# Designing a minibinder against a MarR family regulator

The surface this binder covered was mostly helical, with loops presenting backbone groups for hydrogen bonding and charged side chains lying beside nonpolar ones. It belonged to a MarR family winged helix-turn-helix transcriptional regulator from Actinomycetes. All structures and binding effects here were computed, not measured.

Target sequence: MKNKEPHQADVPSPSFDSGLLSNLSELVARWGSHRFQMAHGSQINNGLDFASNKVLYVLGRSGPLRPSALAEQLATGRANVSKLVNRLELRGLVHKVKDPHDARASLVELTPLGIELSRDAFRIGDEMLREMTADWSAQEVSIFSHQMARFTRAAAEYERRVSTTPFP

Starting binder, 75 residues: SDKPYYFLKAVPLNAMAEAKEHIKQLKEMLKVVESKKKRKELEHELENVKFTLDSMNAELDYLIEKFIERKAREQ

The predicted pose of the binder on its target:
Amino acid sequence: MKNKEPHQADVPSPSFDSGLLSNLSELVARWGSHRFQMAHGSQINNGLDFASNKVLYVLGRSGPLRPSALAEQLATGRANVSKLVNRLELRGLVHKVKDPHDARASLVELTPLGIELSRDAFRIGDEMLREMTADWSAQEVSIFSHQMARFTRAAAEYERRVSTTPFP
Amino acid sequence: SDKPYYFLKAVPLNAMAEAKEHIKQLKEMLKVVESKKKRKELEHELENVKFTLDSMNAELDYLIEKFIERKAREQ
């Protein structure tokens, strides 16, 4: 008797030619998942939600930022940045200061307590990397780190070149 | 072409779906939890996941707005 067509088995799934792109795609999907983010957040264990911890990370890495720059780095709108900043300000983790290069603008800056909590997030990230590379030599980690930095710079340059949106 | 931009959209949609399911699970656990300590832990986690989900929604809205703006300028 005639069977159902197993057409899904006959159509190859698309894939990258490059194992590097396949690995990067997998990593982005895993680290962007809610499951991973909750597991990582429980290691930080500072009582904050994941979105608030992202703000601490961005400000810890970049230093003080205008709300618009923070919105760009978080890929979110200014209304959401205001909610995040207010939440953190109520907890004494950030405050606003005047931009030394434009007195009409303000910067969001970590307080001393905010810096302390952001260090917890960085420390846990470092511990995760140490565990993931526990059987690597120091030279292997150093080479990987260097190549990742080189790749990251190339990715940023590629993004700039393919952006077709000039400012008026 | 906007094809690379679609990949980045899929990741937040999947994370939002996981967060919504996590909220359901936390609410079900709260119905049966007996320990006061565990109840407080679950309530705190639920509030944090809800706040994170709201932020994910805002991030998705931002990405959609940027996509629409780009398409409008290309026309």

The binder's first helix lay along the target from Ser25 to Met38. Its second crossed the target's Gly47 to Lys54 stretch and reached Thr76, Asn80 and Arg87. Each mutant was made from the best binder so far, the incumbent, and compared with it.

1. With Thr52 to Trp and Arg73 to Trp, the binder was predicted to bind less readily. In the second helix, Thr52 had hydrogen-bonded to the backbone of target Phe50, while Arg73 only grazed the target's tail. The mutant could not be placed reliably. Tryptophan may have been too bulky at position 52.

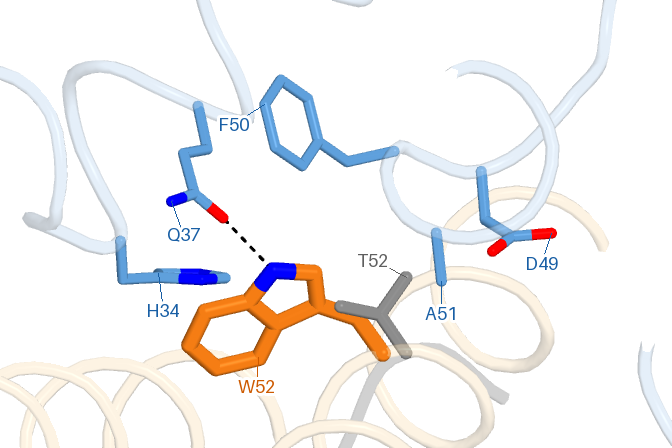
Thr52 to Trp near target Asp49 and Phe50, with the old side chain gray, the new one orange and target residues blue. Dashes in these pictures mark polar contacts in a single prediction; the text follows the consensus of the predictions, so the two can differ.

2. Against the incumbent, Glu45 to Arg and Thr52 to Glu likely lost on predicted binding. Glu45 had rested against target Met38, and Thr52 against target Phe50. No dependable pose emerged, but glutamate may have been too long to reproduce threonine's backbone bond.

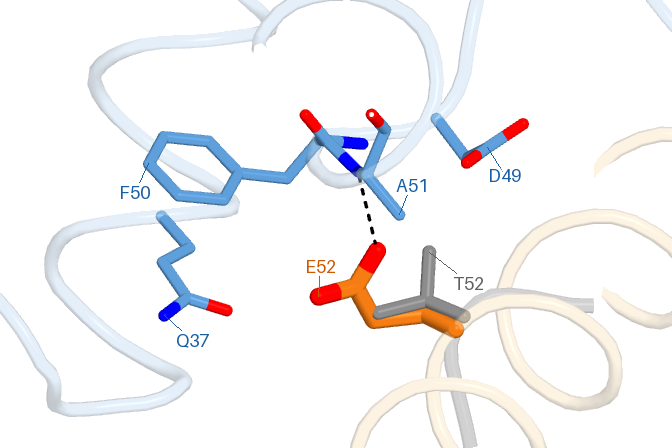
Thr52 to Glu beside target Asp49, Phe50 and Ala51.

3. If His22 to Gln and Thr52 to Asn were made, modelled binding would probably be compromised. His22, in the first helix, had hydrogen-bonded to target His34 and touched target Met38. Both helices thus had a bonding residue replaced, and the uncertain model could not separate the effects.

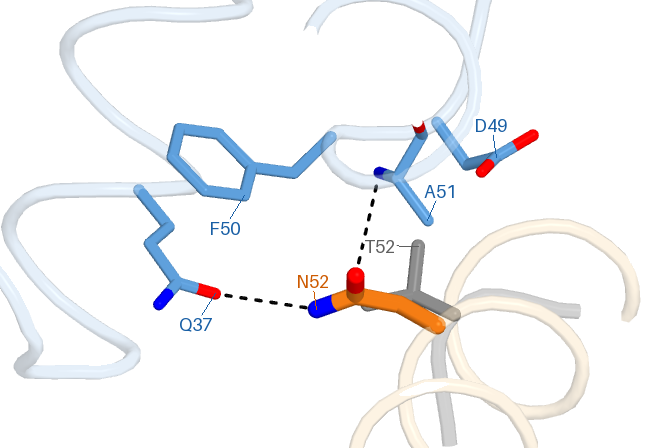
Thr52 to Asn beside target Asp49, Phe50 and Ala51.

4. Carrying Asn48 to Tyr and Glu59 to Lys, the binder was expected to bind far less readily. Asn48 had bridged the target's Gly47 backbone and Arg87, and Glu59 had formed a salt bridge with target Lys54. The new placement was unreliable, though lysine facing lysine would plausibly turn attraction into repulsion.

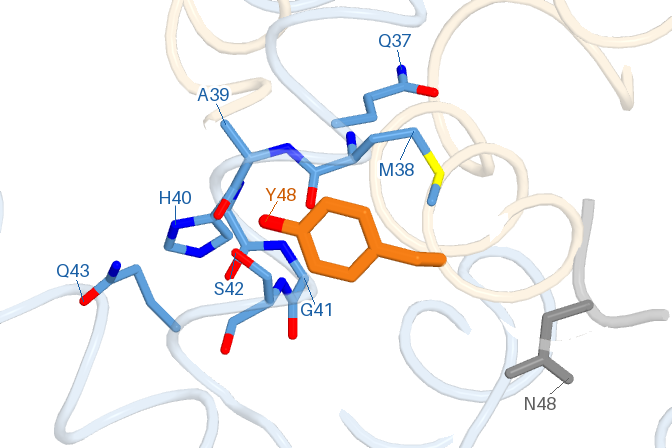
Asn48 to Tyr, overlaid on the earlier pose, with target Gln37 through Gln43.

5. Glu18 to Leu with Arg70 to Lys likely lost heavily to the incumbent on predicted binding. Glu18 had hydrogen-bonded to the backbone of target His34, which a leucine side chain cannot do. Arg70 had only brushed target Val162 and Thr164, making position 18 the stronger suspect, although no trustworthy pose confirmed this.

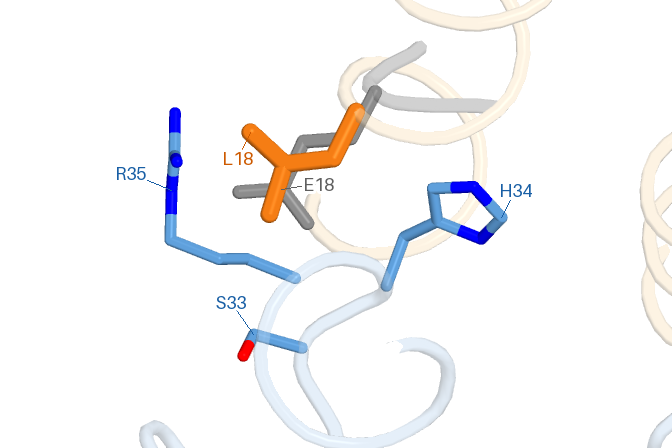
Glu18 to Leu, overlaid on the earlier pose, with target Ser33, His34 and Arg35.

6. Were His44 to Gln and Phe51 to Asn introduced, computed binding would probably suffer. His44 had bonded to the target's Gly47 backbone, and Phe51 had covered target Asp49, Leu84 and Arg87. The model settled on no clear arrangement, but a small amide would be a poor substitute for that broad ring.

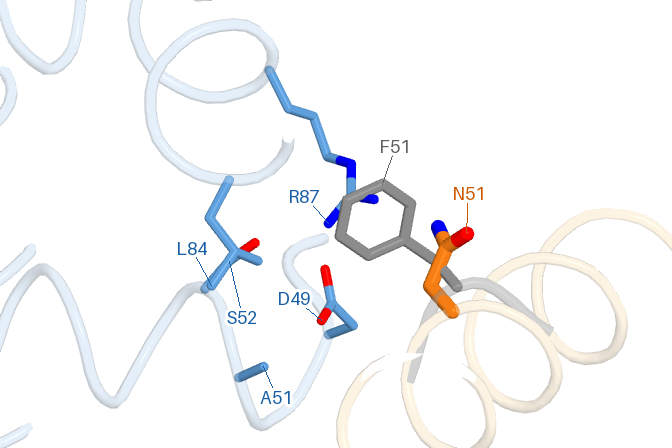
Phe51 to Asn among target Asp49, Leu84 and Arg87.

7. With Lys3 to Asp and Met29 to Gln, the binder was predicted to bind more readily. Neither first-helix position made lasting contact with the target before or after, so the contacts did not explain the gain. Both mutations were carried forward.

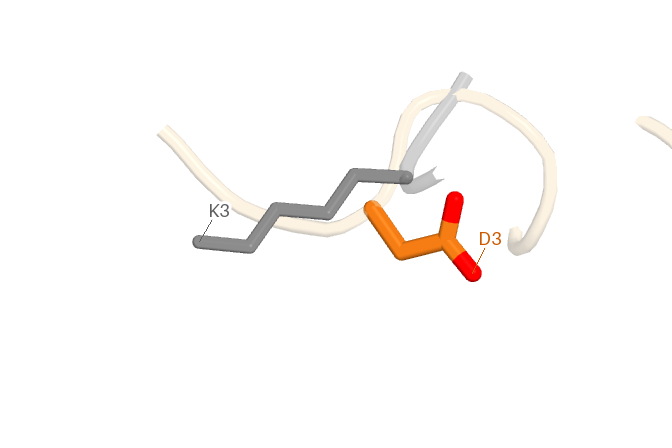
Lys3 to Asp, with no target residue near enough to draw.

8. Against the new incumbent, Ala15 to Thr and Met56 to Asn likely lost by a wide margin on modelled binding. Ala15 had sat against target Ser33, and Met56 had skimmed target His34 and Gln37. Crowding by threonine or loss of methionine's nonpolar reach could have been responsible, but there was no reliable pose to inspect.

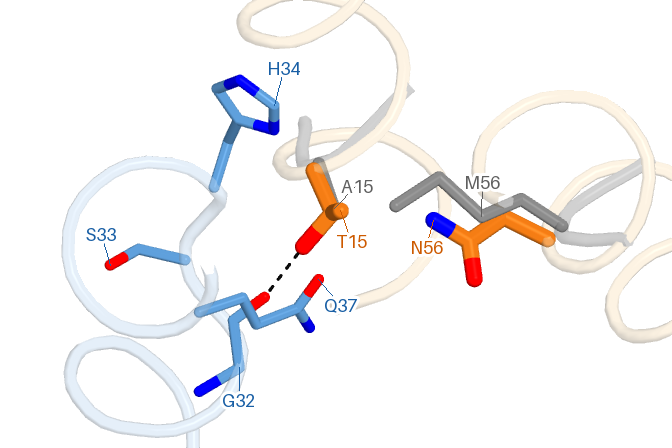
Ala15 to Thr and Met56 to Asn near target Ser33, His34 and Gln37.

9. If Val11 to Ala and Glu74 to Phe were made, predicted binding would probably be little changed. Alanine gave up valine's packing on target Ala29 and Gly32. Position 74 shifted from target Phe167 to Thr164 through Pro166, and binder Phe67 and Arg70 gained contacts on that same tail. Gains may have offset losses, and the incumbent stayed.

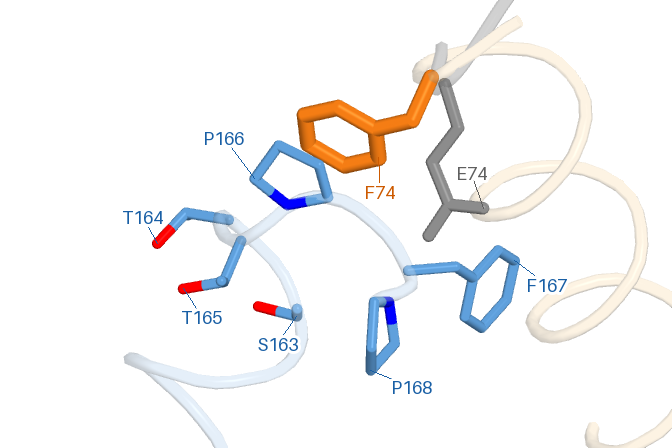
Glu74 to Phe beside target Ser163 through Pro168.

10. Given Lys9 to Arg and Pro12 to Lys, the binder was expected to bind far more readily. Neither position steadily touched the target in either design. Elsewhere, binder Glu18 gained a hydrogen bond to the target's Arg35 backbone, while binder Val49 left target His34 and Met38. Proline disrupts helical hydrogen bonding, so its removal may have steadied the first helix, though it was not tested alone. Both mutations were kept.

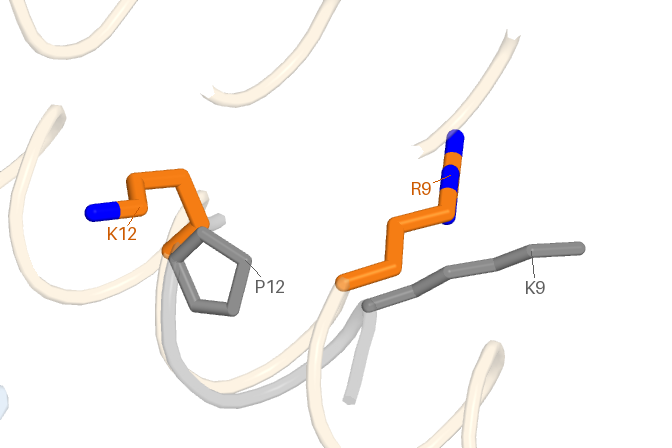
Lys9 to Arg and Pro12 to Lys, with no target residue within drawing range.

11. Set against the incumbent, Ala15 to Gln and Phe51 to Tyr likely lost badly on computed binding. Gln15 bonded to the backbone of target Gly32, but Tyr51 no longer touched target Leu84. Binder Val11 lost target Gly32, Glu18 lost the target's Arg35 backbone, and Glu47 lost its salt bridge to target Arg87. The larger side chains may have nudged the helices out of place.

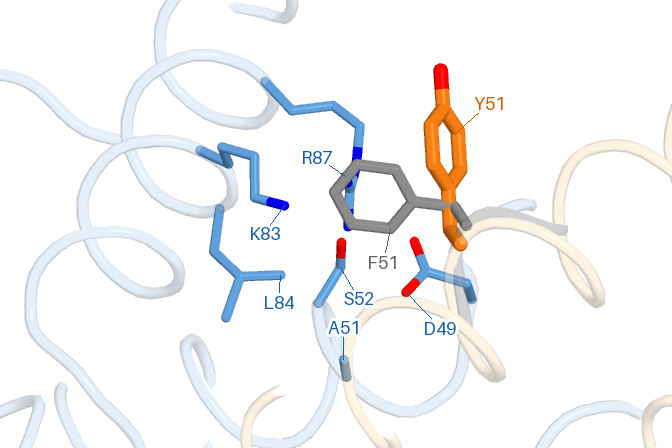
Phe51 to Tyr among target Asp49, Leu84 and Arg87.

12. Were Lys36 to Gly and Ser55 to Asn made, modelled binding would probably stay about the same. Position 36 had no steady target contact. Asn55 kept serine's hydrogen bond to target Asn80 and added contact with target Ala51. Binder Arg73 gained a bond to the target's backbone as Thr52 lost one, perhaps an even trade. Neither mutation was kept.

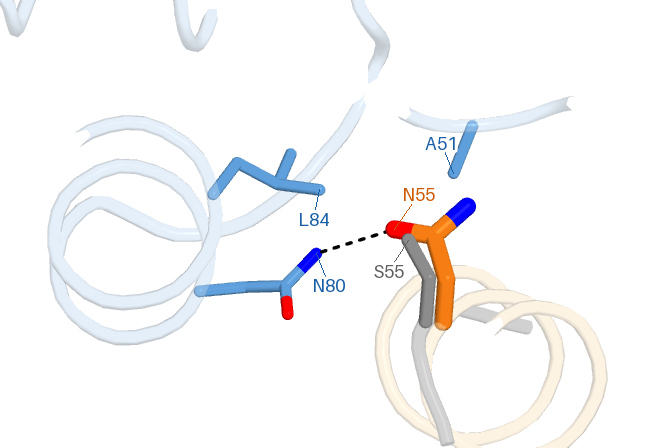
Ser55 to Asn near target Ala51, Asn80 and Leu84.

13. With Glu18 to Tyr and Tyr62 to Ile, the binder was predicted to bind much less readily. Tyr18 still leaned on target His34 but lacked glutamate's two backbone bonds and its salt bridge to target Arg35. Ile62 touched target Thr76 and Gly77 instead of Ala75 and Thr76. The lost polar network seemed the likelier cause.

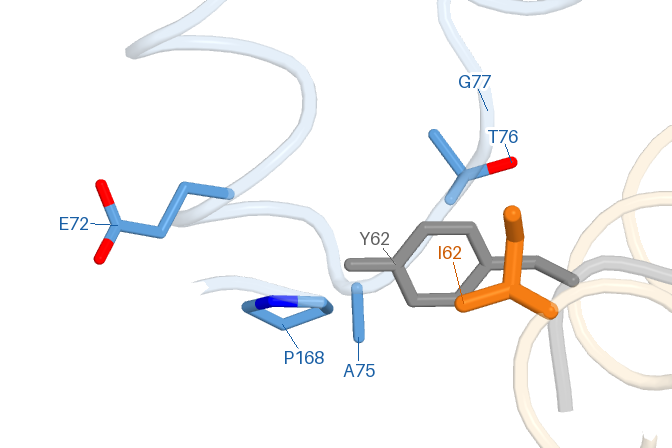
Tyr62 to Ile beside target Ala75, Thr76 and Gly77.

14. Against the incumbent, Asp3 to Asn and Thr52 to Asp likely won on predicted binding. Position 3 remained off the interface. Where threonine had bonded to the backbone of target Phe50, aspartate reached that of Ala51 too. A short carboxylate suits the exposed amides at the start of a helix, which may have outweighed repulsion from nearby target Asp49. The pair was carried forward.

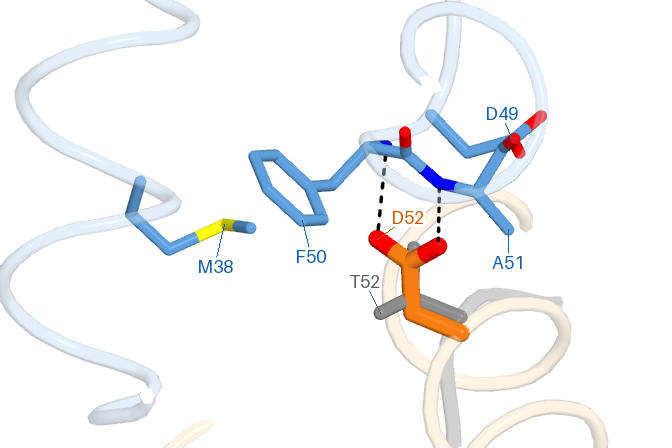
Thr52 to Asp beside target Asp49, Phe50 and Ala51.

15. If Glu18 to Gln and Tyr62 to Trp were made, computed binding would probably be essentially untouched. Gln18 preserved the backbone bonds to target His34 and Arg35, and Trp62 still covered target Ala75 and Thr76. This suggested that hydrogen bonding mattered more than charge at position 18. The incumbent remained.

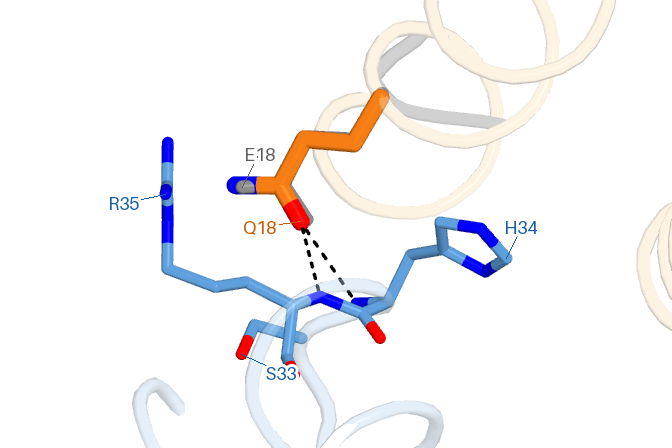
Glu18 to Gln near target Ser33, His34 and Arg35.

16. Bearing Glu18 to Lys and Ala58 to Val, the binder was expected to bind far less readily. Lysine cannot accept hydrogen bonds as glutamate does, and would bring positive charge toward target Arg35. Valine might have crowded target Asn80, where alanine had fitted. Without a convincing pose, both ideas remained inferences.

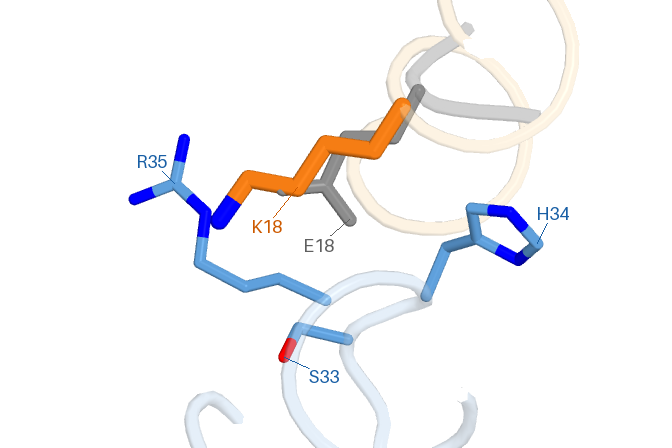
Glu18 to Lys, overlaid on the earlier pose, with target Ser33, His34 and Arg35.

17. Asp52 to Thr with Met56 to Asn likely lost heavily to the incumbent on modelled binding. Threonine made only glancing contacts and neither of aspartate's backbone bonds. Asn56 traded packing on target His34 for a hydrogen bond to target Gln37. Binder His22 and Val49 also stopped packing on that histidine, and Glu18 lost the target's Arg35 backbone. Both mutants containing Asn56 fared very poorly, though neither isolated it.

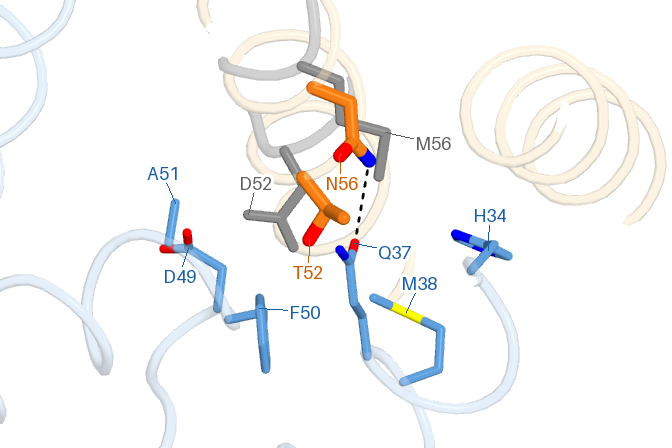
Asp52 to Thr and Met56 to Asn near target His34, Gln37, Phe50 and Ala51.

18. Were Asn48 to His and Val49 to Ser introduced, predicted binding would probably be weakened. His48 lay against target Leu48 and Asp49 without asparagine's bonds to target Gly47 and Arg87. Ser49 lost valine's contact with target His34, and binder His44 also let go of target Gly47. Packing apparently could not replace those interactions.

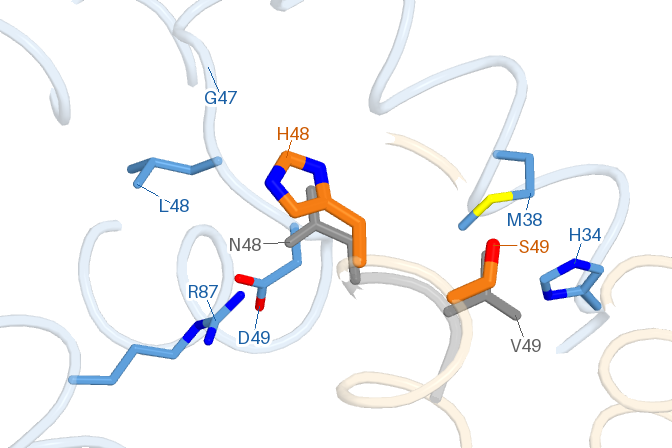
Asn48 to His and Val49 to Ser among target His34, Gly47, Asp49 and Arg87.

The best design overall was mutant 14, with a confidently modelled interface and predicted binding far better than at the start. It carried Lys3 to Asn, Lys9 to Arg, Pro12 to Lys, Met29 to Gln and Thr52 to Asp.

Final sequence: SDNPYYFLRAVKLNAMAEAKEHIKQLKEQLKVVESKKKRKELEHELENVKFDLDSMNAELDYLIEKFIERKAREQ

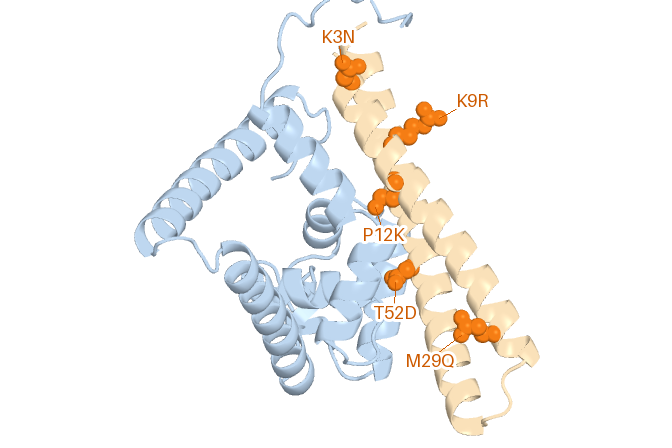
The final complex, with the target pale blue, the binder pale orange and side chains changed from the start as orange spheres.

The predictions favored a binder that hydrogen-bonded to this target's backbone: Glu or Gln at position 18 for target His34 and Arg35, Asn48 for target Gly47, and Asp52 for target Phe50 and Ala51. Around these, they favored keeping His22, Val49 and Met56 against target His34, Phe51 over target Leu84, and Glu59 opposite target Lys54. The better binders also had alanine at 15 and 58, a small polar residue at 55, an aromatic ring at 62, and Arg9 with Lys12 in place of proline.

Because mutations came in pairs, each single-position preference was an inference. On that evidence, the models disfavored binders with Leu, Tyr or Lys at 18, long or bulky side chains at 52, added bulk at 15 or 58, more polar replacements at 51 or 56, and positive charge at 59.